A minibinder for a CBS domain-containing protein

An arginine on a loop of the target, amid a largely helical binding site, met a cluster of polar side chains from the binder's first helix. The target was a CBS domain-containing protein from an unclassified Polynucleobacter, and the binder was 63 residues long. All structures and binding outcomes described here were computed, and none was measured.

Target sequence, possibly a single domain: MSTVQECLDQKPKRIISVSSTDSVFKALELMKSNRVRAILVIDEEQLVGIVSQGDCAIRAYLRGLNINTTPVTDIMTKEPLTVKPSDSMDHCMAIISSRGIRHIPVVDRNQVIGIVSVGDVVKETMSQLSQNASFLETFIKGHSG

Starting binder sequence: DDDDLEELKEIYERADESQDKALDSILYLNEKGINSEEGKKIIRNLLDEADGLEDEAIDILTR

The predicted pose of the binder on its target:
């Protein structure tokens, strides 16, 4: 299983973020334009939270809040659980499964450098299954005696 | 397993599609200033479908 760093290396290098006072609408527009399901919330170069498309929908839009004026700090996950670039994607999968969360910020030496999502874990597992199936077929044919 | 790989791909793509539809609906209704309870119900159903499909994908991943 790949490391978190290897996963991030396959993704765009830019950090997609908002400040805590930015609107829920701005967060949703960034999710749309960047094709992501969660946005980091960063104030003064510090990770202060994470907000997902689901959080925006459930905690703001569906509750009748005006998403043009509601700041993300009102509905974001504060002090989110994080992982390190050296952690395995298996570790991320265990967190996603056991904690019921779908997005995990990645922090390296007190700097947020990205997000690992359910989609990233799915992609990694699909890659592993395809690779393992091919390897096993070659091994069986090459070592049959 | 090859069957698990194809099933996982299909489930995740469907979840992703439902999430796209929900996001587009929120942005559209908000930009038009439409306050629609029918629209909110549709958005909630799309989100629930996506959540269920992602739960199913997580189940496959943890077998």
């Amino acid at each position: 299983m790949s490391t978190v760093q290897e996963c991030l290396d396959q993704k765009p290098k830019r950090i997609i973020s908002v400040s805590s006072t930015d609107s829920v609408f701005k967060a949703l527009e960034l999710m749309k334009s960047n094709r992501v399901r969660a946005i980091l919330v960063i104030d003064e170069e510090q990770l202060v939270g994470i907000v997902s498309q689901g959080d925006c929908a459930i905690r703001a839009y569906l509750r009748g809040l005006n998403i043009n004026t509601t700041p993300v700090t009102d509905i974001m996950t504060k002090e989110p659980l994080t992982v390190k670039p050296s952690d395995s994607m298996d570790h991320c999968m265990a967190i996603i499964s056991s904690r019921g969360i779908r997005h995990i910020p990645v922090v390296d030496r007190n700097q947020v450098i990205g997000i690992v999502s359910v989609g990233d874990v799915v992609k990694e597992t699909m890659s592993q299954l395809s690779q393992n199936a091919s390897f096993l077929e070659t091994f069986i044919k090459g070592h049959s005696g | 397993d090859d069957d698990d790989l194809e099933e996982l791909k299909e489930i995740y793509e469907r979840a992703d599609e439902s999430q796209d539809k929900a996001l587009d609906s929120i942005l559209y209704l908000n930009e038009k200033g439409i306050n629609s309870e029918e629209g909110k119900k549709i958005i909630r159903n799309l989100l629930d479908e996506a959540d269920g499909l992602e739960d199913e994908a997580i189940d496959i991943l943890t077998r």

Each candidate was compared with the working design, the best binder up to that point. The first carried p.Ile43Val, in binder helix 2, where isoleucine rested against target Leu62. In terms of predicted binding, the mutation was neither a gain nor a loss, and it was set aside. Valine touched target Tyr61 and Leu62, and binder Leu47 reached target Ala57, suggesting that the packing could adjust to a missing methyl group.

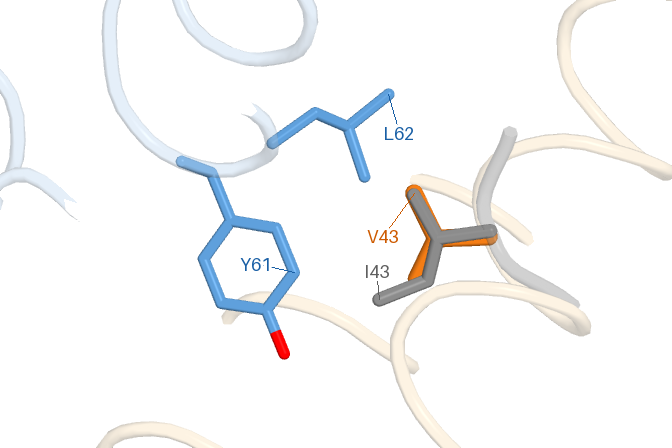
Binder p.Ile43Val beside target Tyr61 and Leu62, with the old side chain gray, the new one orange and target residues blue. Only one of the repeated predictions is pictured each time, with dashes for its possible hydrogen bonds; the discussion ignores those that don't recur across predictions.

The mutation p.Ile26Trp replaced a helix 1 residue lying against target Ala57 and Tyr61. Introduced into this binder, it was a large setback for predicted binding and was rejected. The complex could not be modelled with confidence, so the new contacts were unknown. The indole ring was probably too bulky for the space.

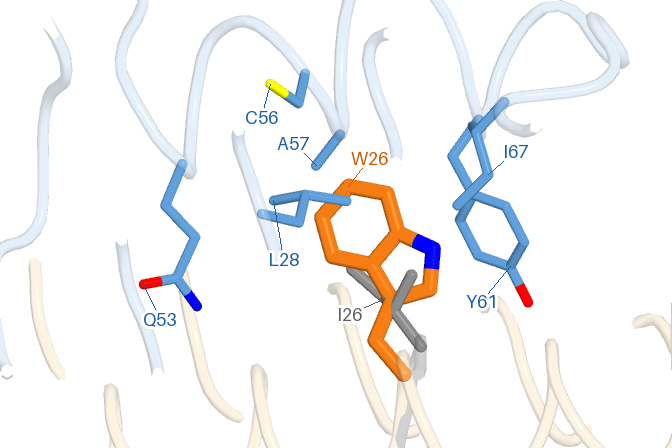
Binder p.Ile26Trp among target Leu28, Gln53, Cys56, Ala57, Tyr61 and Ile67.

In helix 1, p.Asp16Asn neutralized an aspartate that made a salt bridge and a backbone hydrogen bond with the target's loop arginine, Arg37. This mutation strengthened computed binding and entered the working design. Asparagine kept the backbone bond without the salt bridge. Charge thus seemed dispensable here, although the contacts did not explain the gain.

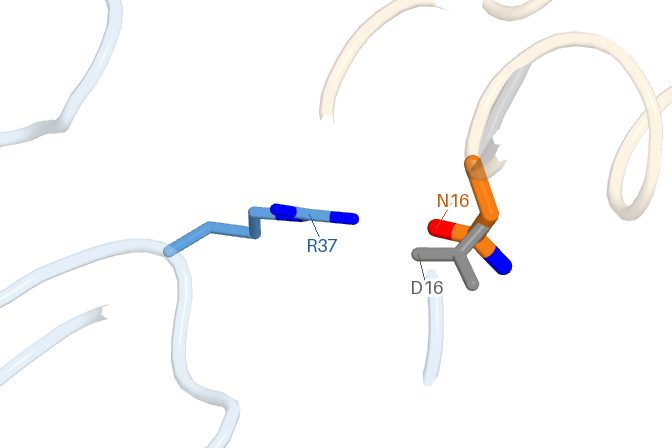
Binder p.Asp16Asn beside target Arg37.

One turn earlier, p.Tyr12Leu removed a ring that touched target Gly119 and Val122 and hydrogen-bonded to the glycine's backbone. The variant's engagement with the target was predicted to remain steady, and tyrosine stayed. Leucine met target Val122 and Lys123, while contacts shifted along helix 2 and binder Lys9 left target Met126. Gains and losses may have cancelled.

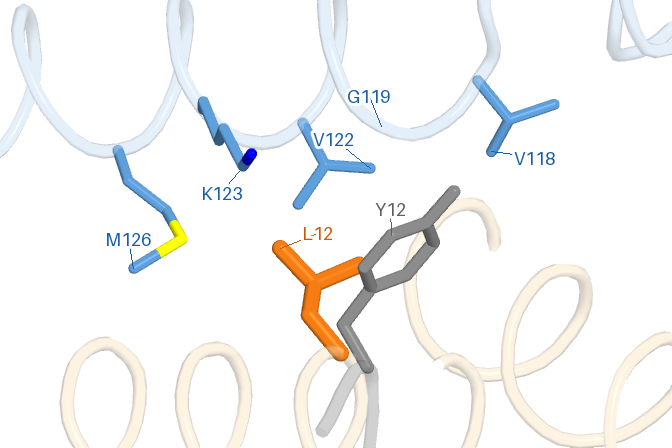
Binder p.Tyr12Leu with target Val118, Gly119, Val122, Lys123 and Met126.

Near the start of helix 1, p.Leu5Lys put a charge where leucine had lain against target Met126 and Ser130. Its effect on modelled binding was a sharp reduction, and it was discarded. Lysine still touched Met126 and formed a hydrogen bond to Ser130, which perhaps could not repay the cost of drawing a charged group partly out of water.

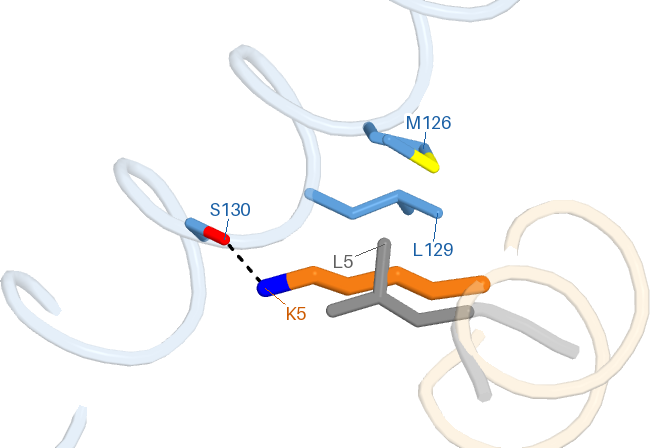
Binder p.Leu5Lys with target Met126, Leu129 and Ser130.

The same leucine, with its contacts to target Met126 and Ser130, was shortened by p.Leu5Ala. For predicted binding this was neither an advance nor a retreat, so leucine remained. Alanine touched target Leu129 instead. Its tolerance suggested that the trouble with lysine came from what it introduced, probably its charge, more than from the loss of leucine.

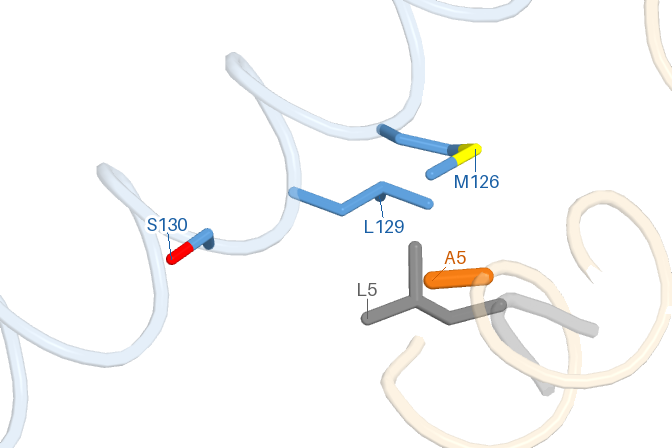
Binder p.Leu5Ala with target Met126, Leu129 and Ser130.

In helix 2, p.Arg44Leu replaced an arginine that leaned on target Leu62. In this binder it proved a severe setback for computed binding and was dropped. Leucine touched the same residue, so the contacts left the loss unexplained. The arginine may have contributed through longer-range electrostatics or by stabilizing the acidic binder itself.

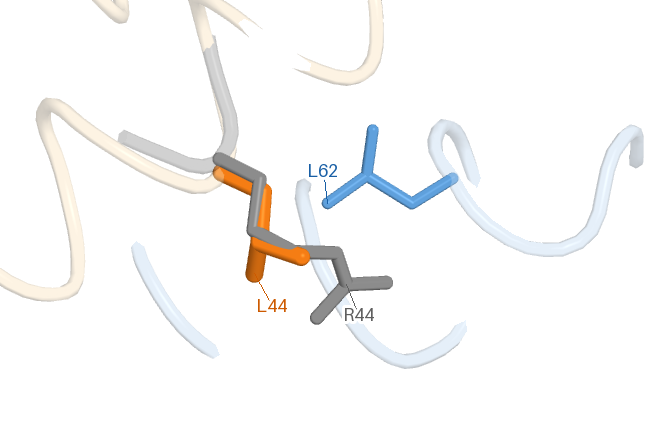
Binder p.Arg44Leu beside target Leu62.

With p.Tyr12Gln, a flexible amide replaced the helix 1 ring that lay over target Gly119 and Val122. The mutation left predicted binding as it was and was not adopted. Glutamine retained only the Val122 contact. Since leucine had also been tolerated, neither the ring nor its hydrogen bond appeared essential.

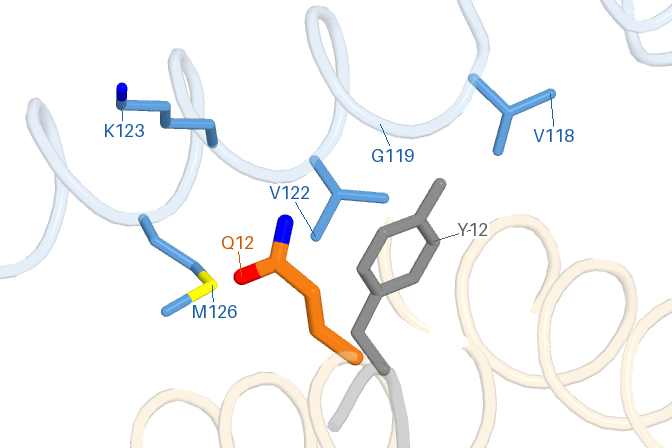
Binder p.Tyr12Gln with target Val118, Gly119, Val122, Lys123 and Met126.

The candidate bearing p.Lys9Met exchanged a helix 1 lysine, in contact with target Met126, for an uncharged chain of similar length. Its modelled engagement held steady, and lysine was retained. Methionine made the same contact, which suggested that the lysine's hydrocarbon stem already supplied the useful surface.

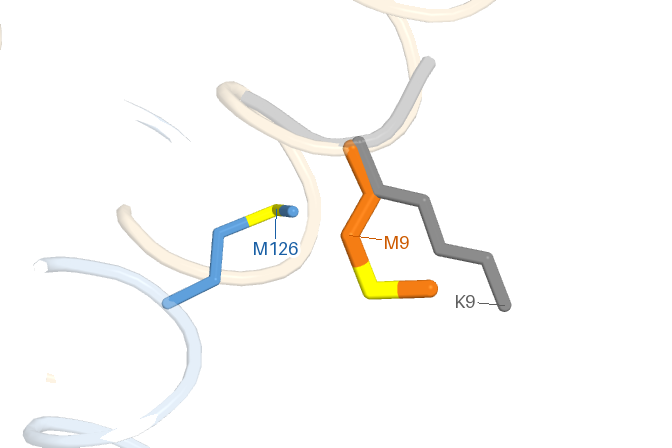
Binder p.Lys9Met beside target Met126.

Toward the end of helix 2, p.Leu61Met altered a residue nestled among target Met93, Val122 and Thr125. Its predicted effect was to improve binding, and it joined p.Asp16Asn in the working design. Methionine kept those neighbours and also reached target Val121, while binder Leu8 gained contact with Thr125. The longer, unbranched chain probably followed this mostly nonpolar surface more closely.

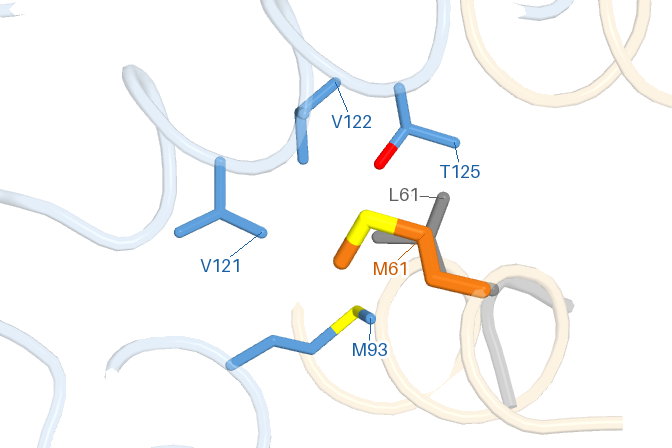
Binder p.Leu61Met among target Met93, Val121, Val122 and Thr125.

Earlier in helix 2, p.Lys40His changed a lysine lying across target Tyr61 and Leu62. In terms of computed binding it brought neither benefit nor harm, and it was not carried forward. Histidine kept both contacts, and binder Leu47 touched target Ala57. Either a chain or a small ring could apparently cover this patch.

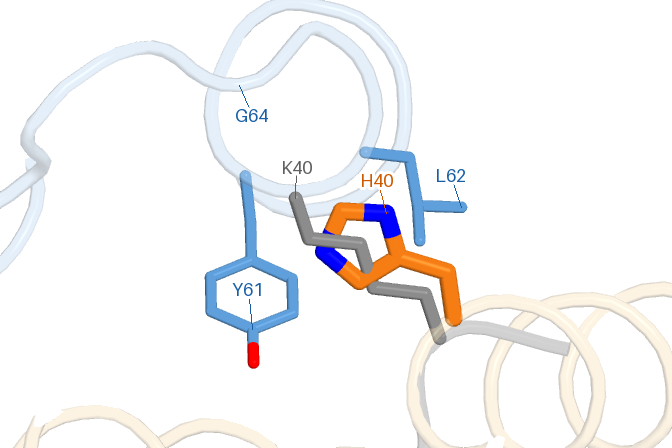
Binder p.Lys40His with target Tyr61, Leu62 and Gly64.

The mutation p.Leu8Tyr enlarged a helix 1 side chain that met target Thr125 and Met126. Placed in the working design, it set predicted binding back and was rejected. Tyrosine kept only Met126. Binder Tyr12 lost target Val122 and picked up Phe139 and His143, while binder Asp51 formed a salt bridge with target Arg102. The larger ring seemed to disturb the local fit more than the new contacts could offset.

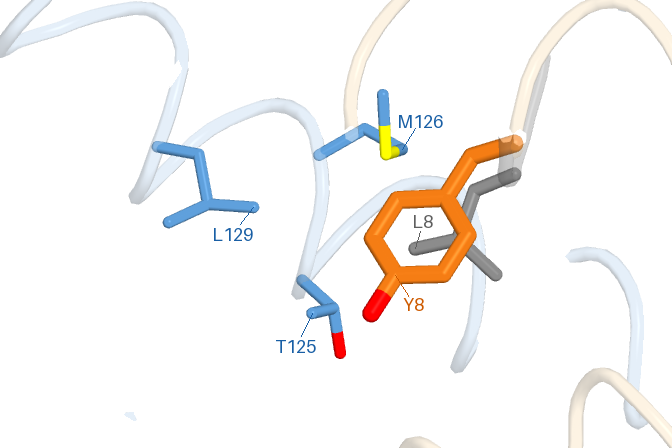
Binder p.Leu8Tyr with target Thr125, Met126 and Leu129.

Further along helix 1, p.Asp20Gln replaced an aspartate that formed a salt bridge with target Arg37. This mutation greatly weakened modelled binding, and aspartate stayed. Glutamine hydrogen-bonded to the arginine, but binder Asn16 lost a side-chain hydrogen bond that it had by then formed with Arg37, and binder Ile58 parted from target Val118. The carboxylate probably held the arginine in place for its other partners.

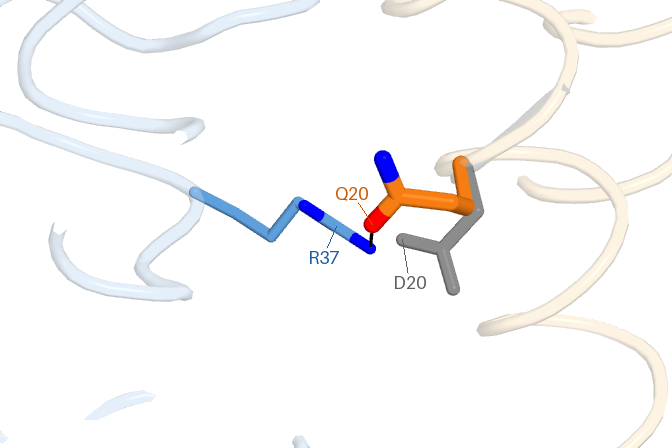
Binder p.Asp20Gln beside target Arg37.

Also in helix 1, p.Ala15Ile added bulk at a position with no persistent target contact. The variant's engagement was predicted to intensify, and it became the working design. Isoleucine likewise made no lasting contact, but binder Tyr12 now touched target Met126. Any benefit was presumably indirect, perhaps through packing within the binder that adjusted how the helix lay.

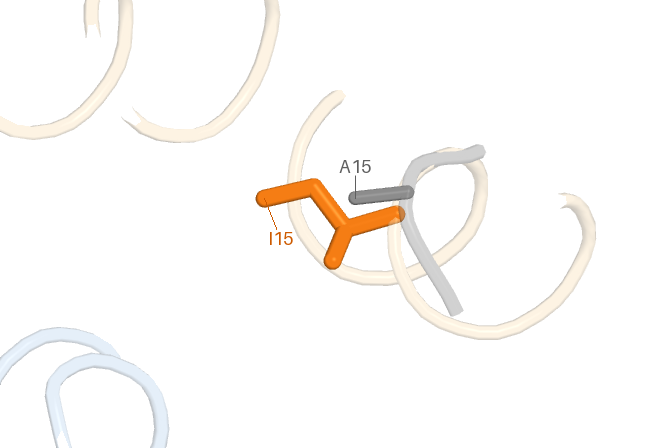
Binder p.Ala15Ile, with no target residue near enough to be drawn.

The mutation p.Asn16Glu returned a negative charge to the helix 1 position where asparagine made backbone and side-chain hydrogen bonds with target Arg37. It did essentially nothing to predicted binding, so asparagine remained. Glutamate kept the backbone bond and formed a salt bridge, while binder Gln19 moved a hydrogen bond from Arg37 to target Gln53. Again, an ion pair here seemed to offer no net advantage.

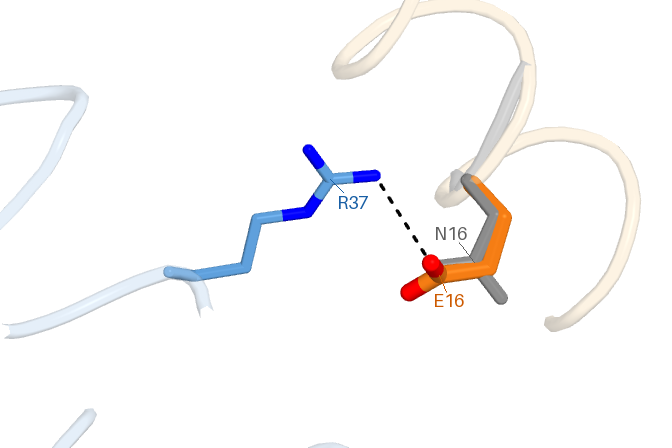
Binder p.Asn16Glu beside target Arg37.

At the tip of helix 1, p.Asp2Phe replaced an aspartate that only grazed target Ala133. For computed binding it was neither a step forward nor a step back, and it was left out. Phenylalanine settled against Ala133, a contact probably too peripheral to matter.

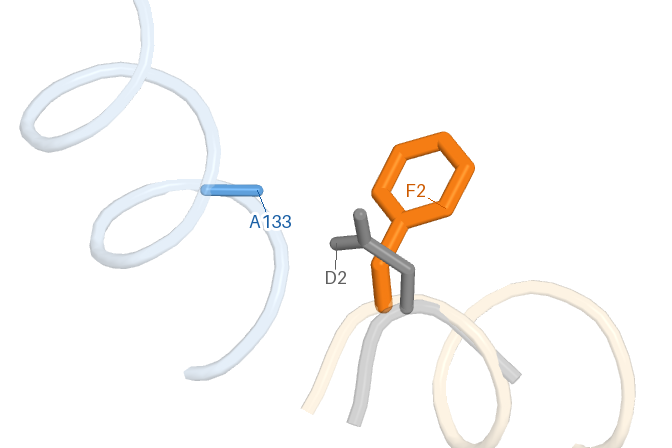
Binder p.Asp2Phe beside target Ala133.

The best design overall combined p.Ala15Ile, p.Asp16Asn and p.Leu61Met. Its interface was modelled with confidence, and its predicted binding was far better than that of the starting design.

Final binder sequence: DDDDLEELKEIYERINESQDKALDSILYLNEKGINSEEGKKIIRNLLDEADGLEDEAIDIMTR

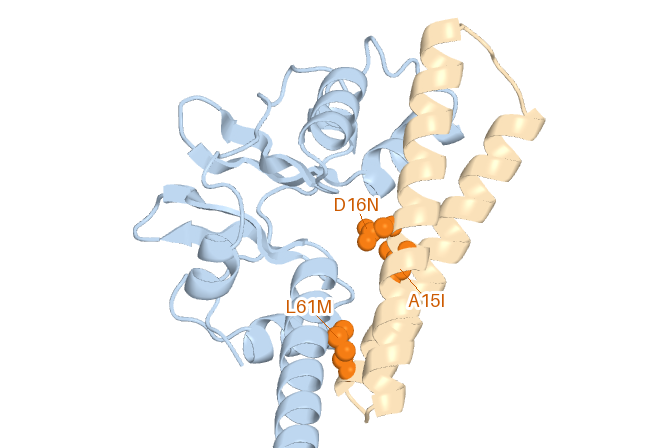
The whole final complex, with the target pale blue, the binder pale orange and side chains that differ from the start as orange spheres.

Around target Arg37, the predictions favored a charged aspartate at binder position 20, accompanied by Gln19 and by asparagine at 16, where glutamate served about equally well. On the target surface formed by Met93 and the helix bearing Val122 and Met126, they favored methionine at binder position 61, leucine over tyrosine at 8, and a nonpolar residue at 5. They also preferred arginine to leucine at 44, and isoleucine to alanine at 15, outside direct contact. Positions 2, 9, 12, 40 and 43 accepted the substitutions tried without benefit.

Other modelled contacts went untested. Binder Leu23 and Leu27 covered the target around Phe25, Leu28 and Lys32, and binder Ile58 lay against target Ile96. Binder Asp24 paired with target Lys32, as binder Glu54 and Asp55 did with target Arg102. Overall, the predictions favored aliphatic packing combined with well-placed acidic partners, and argued against large aromatic rings at binder positions 8 and 26, lysine at 5, leucine at 44 and loss of the carboxylate at 20.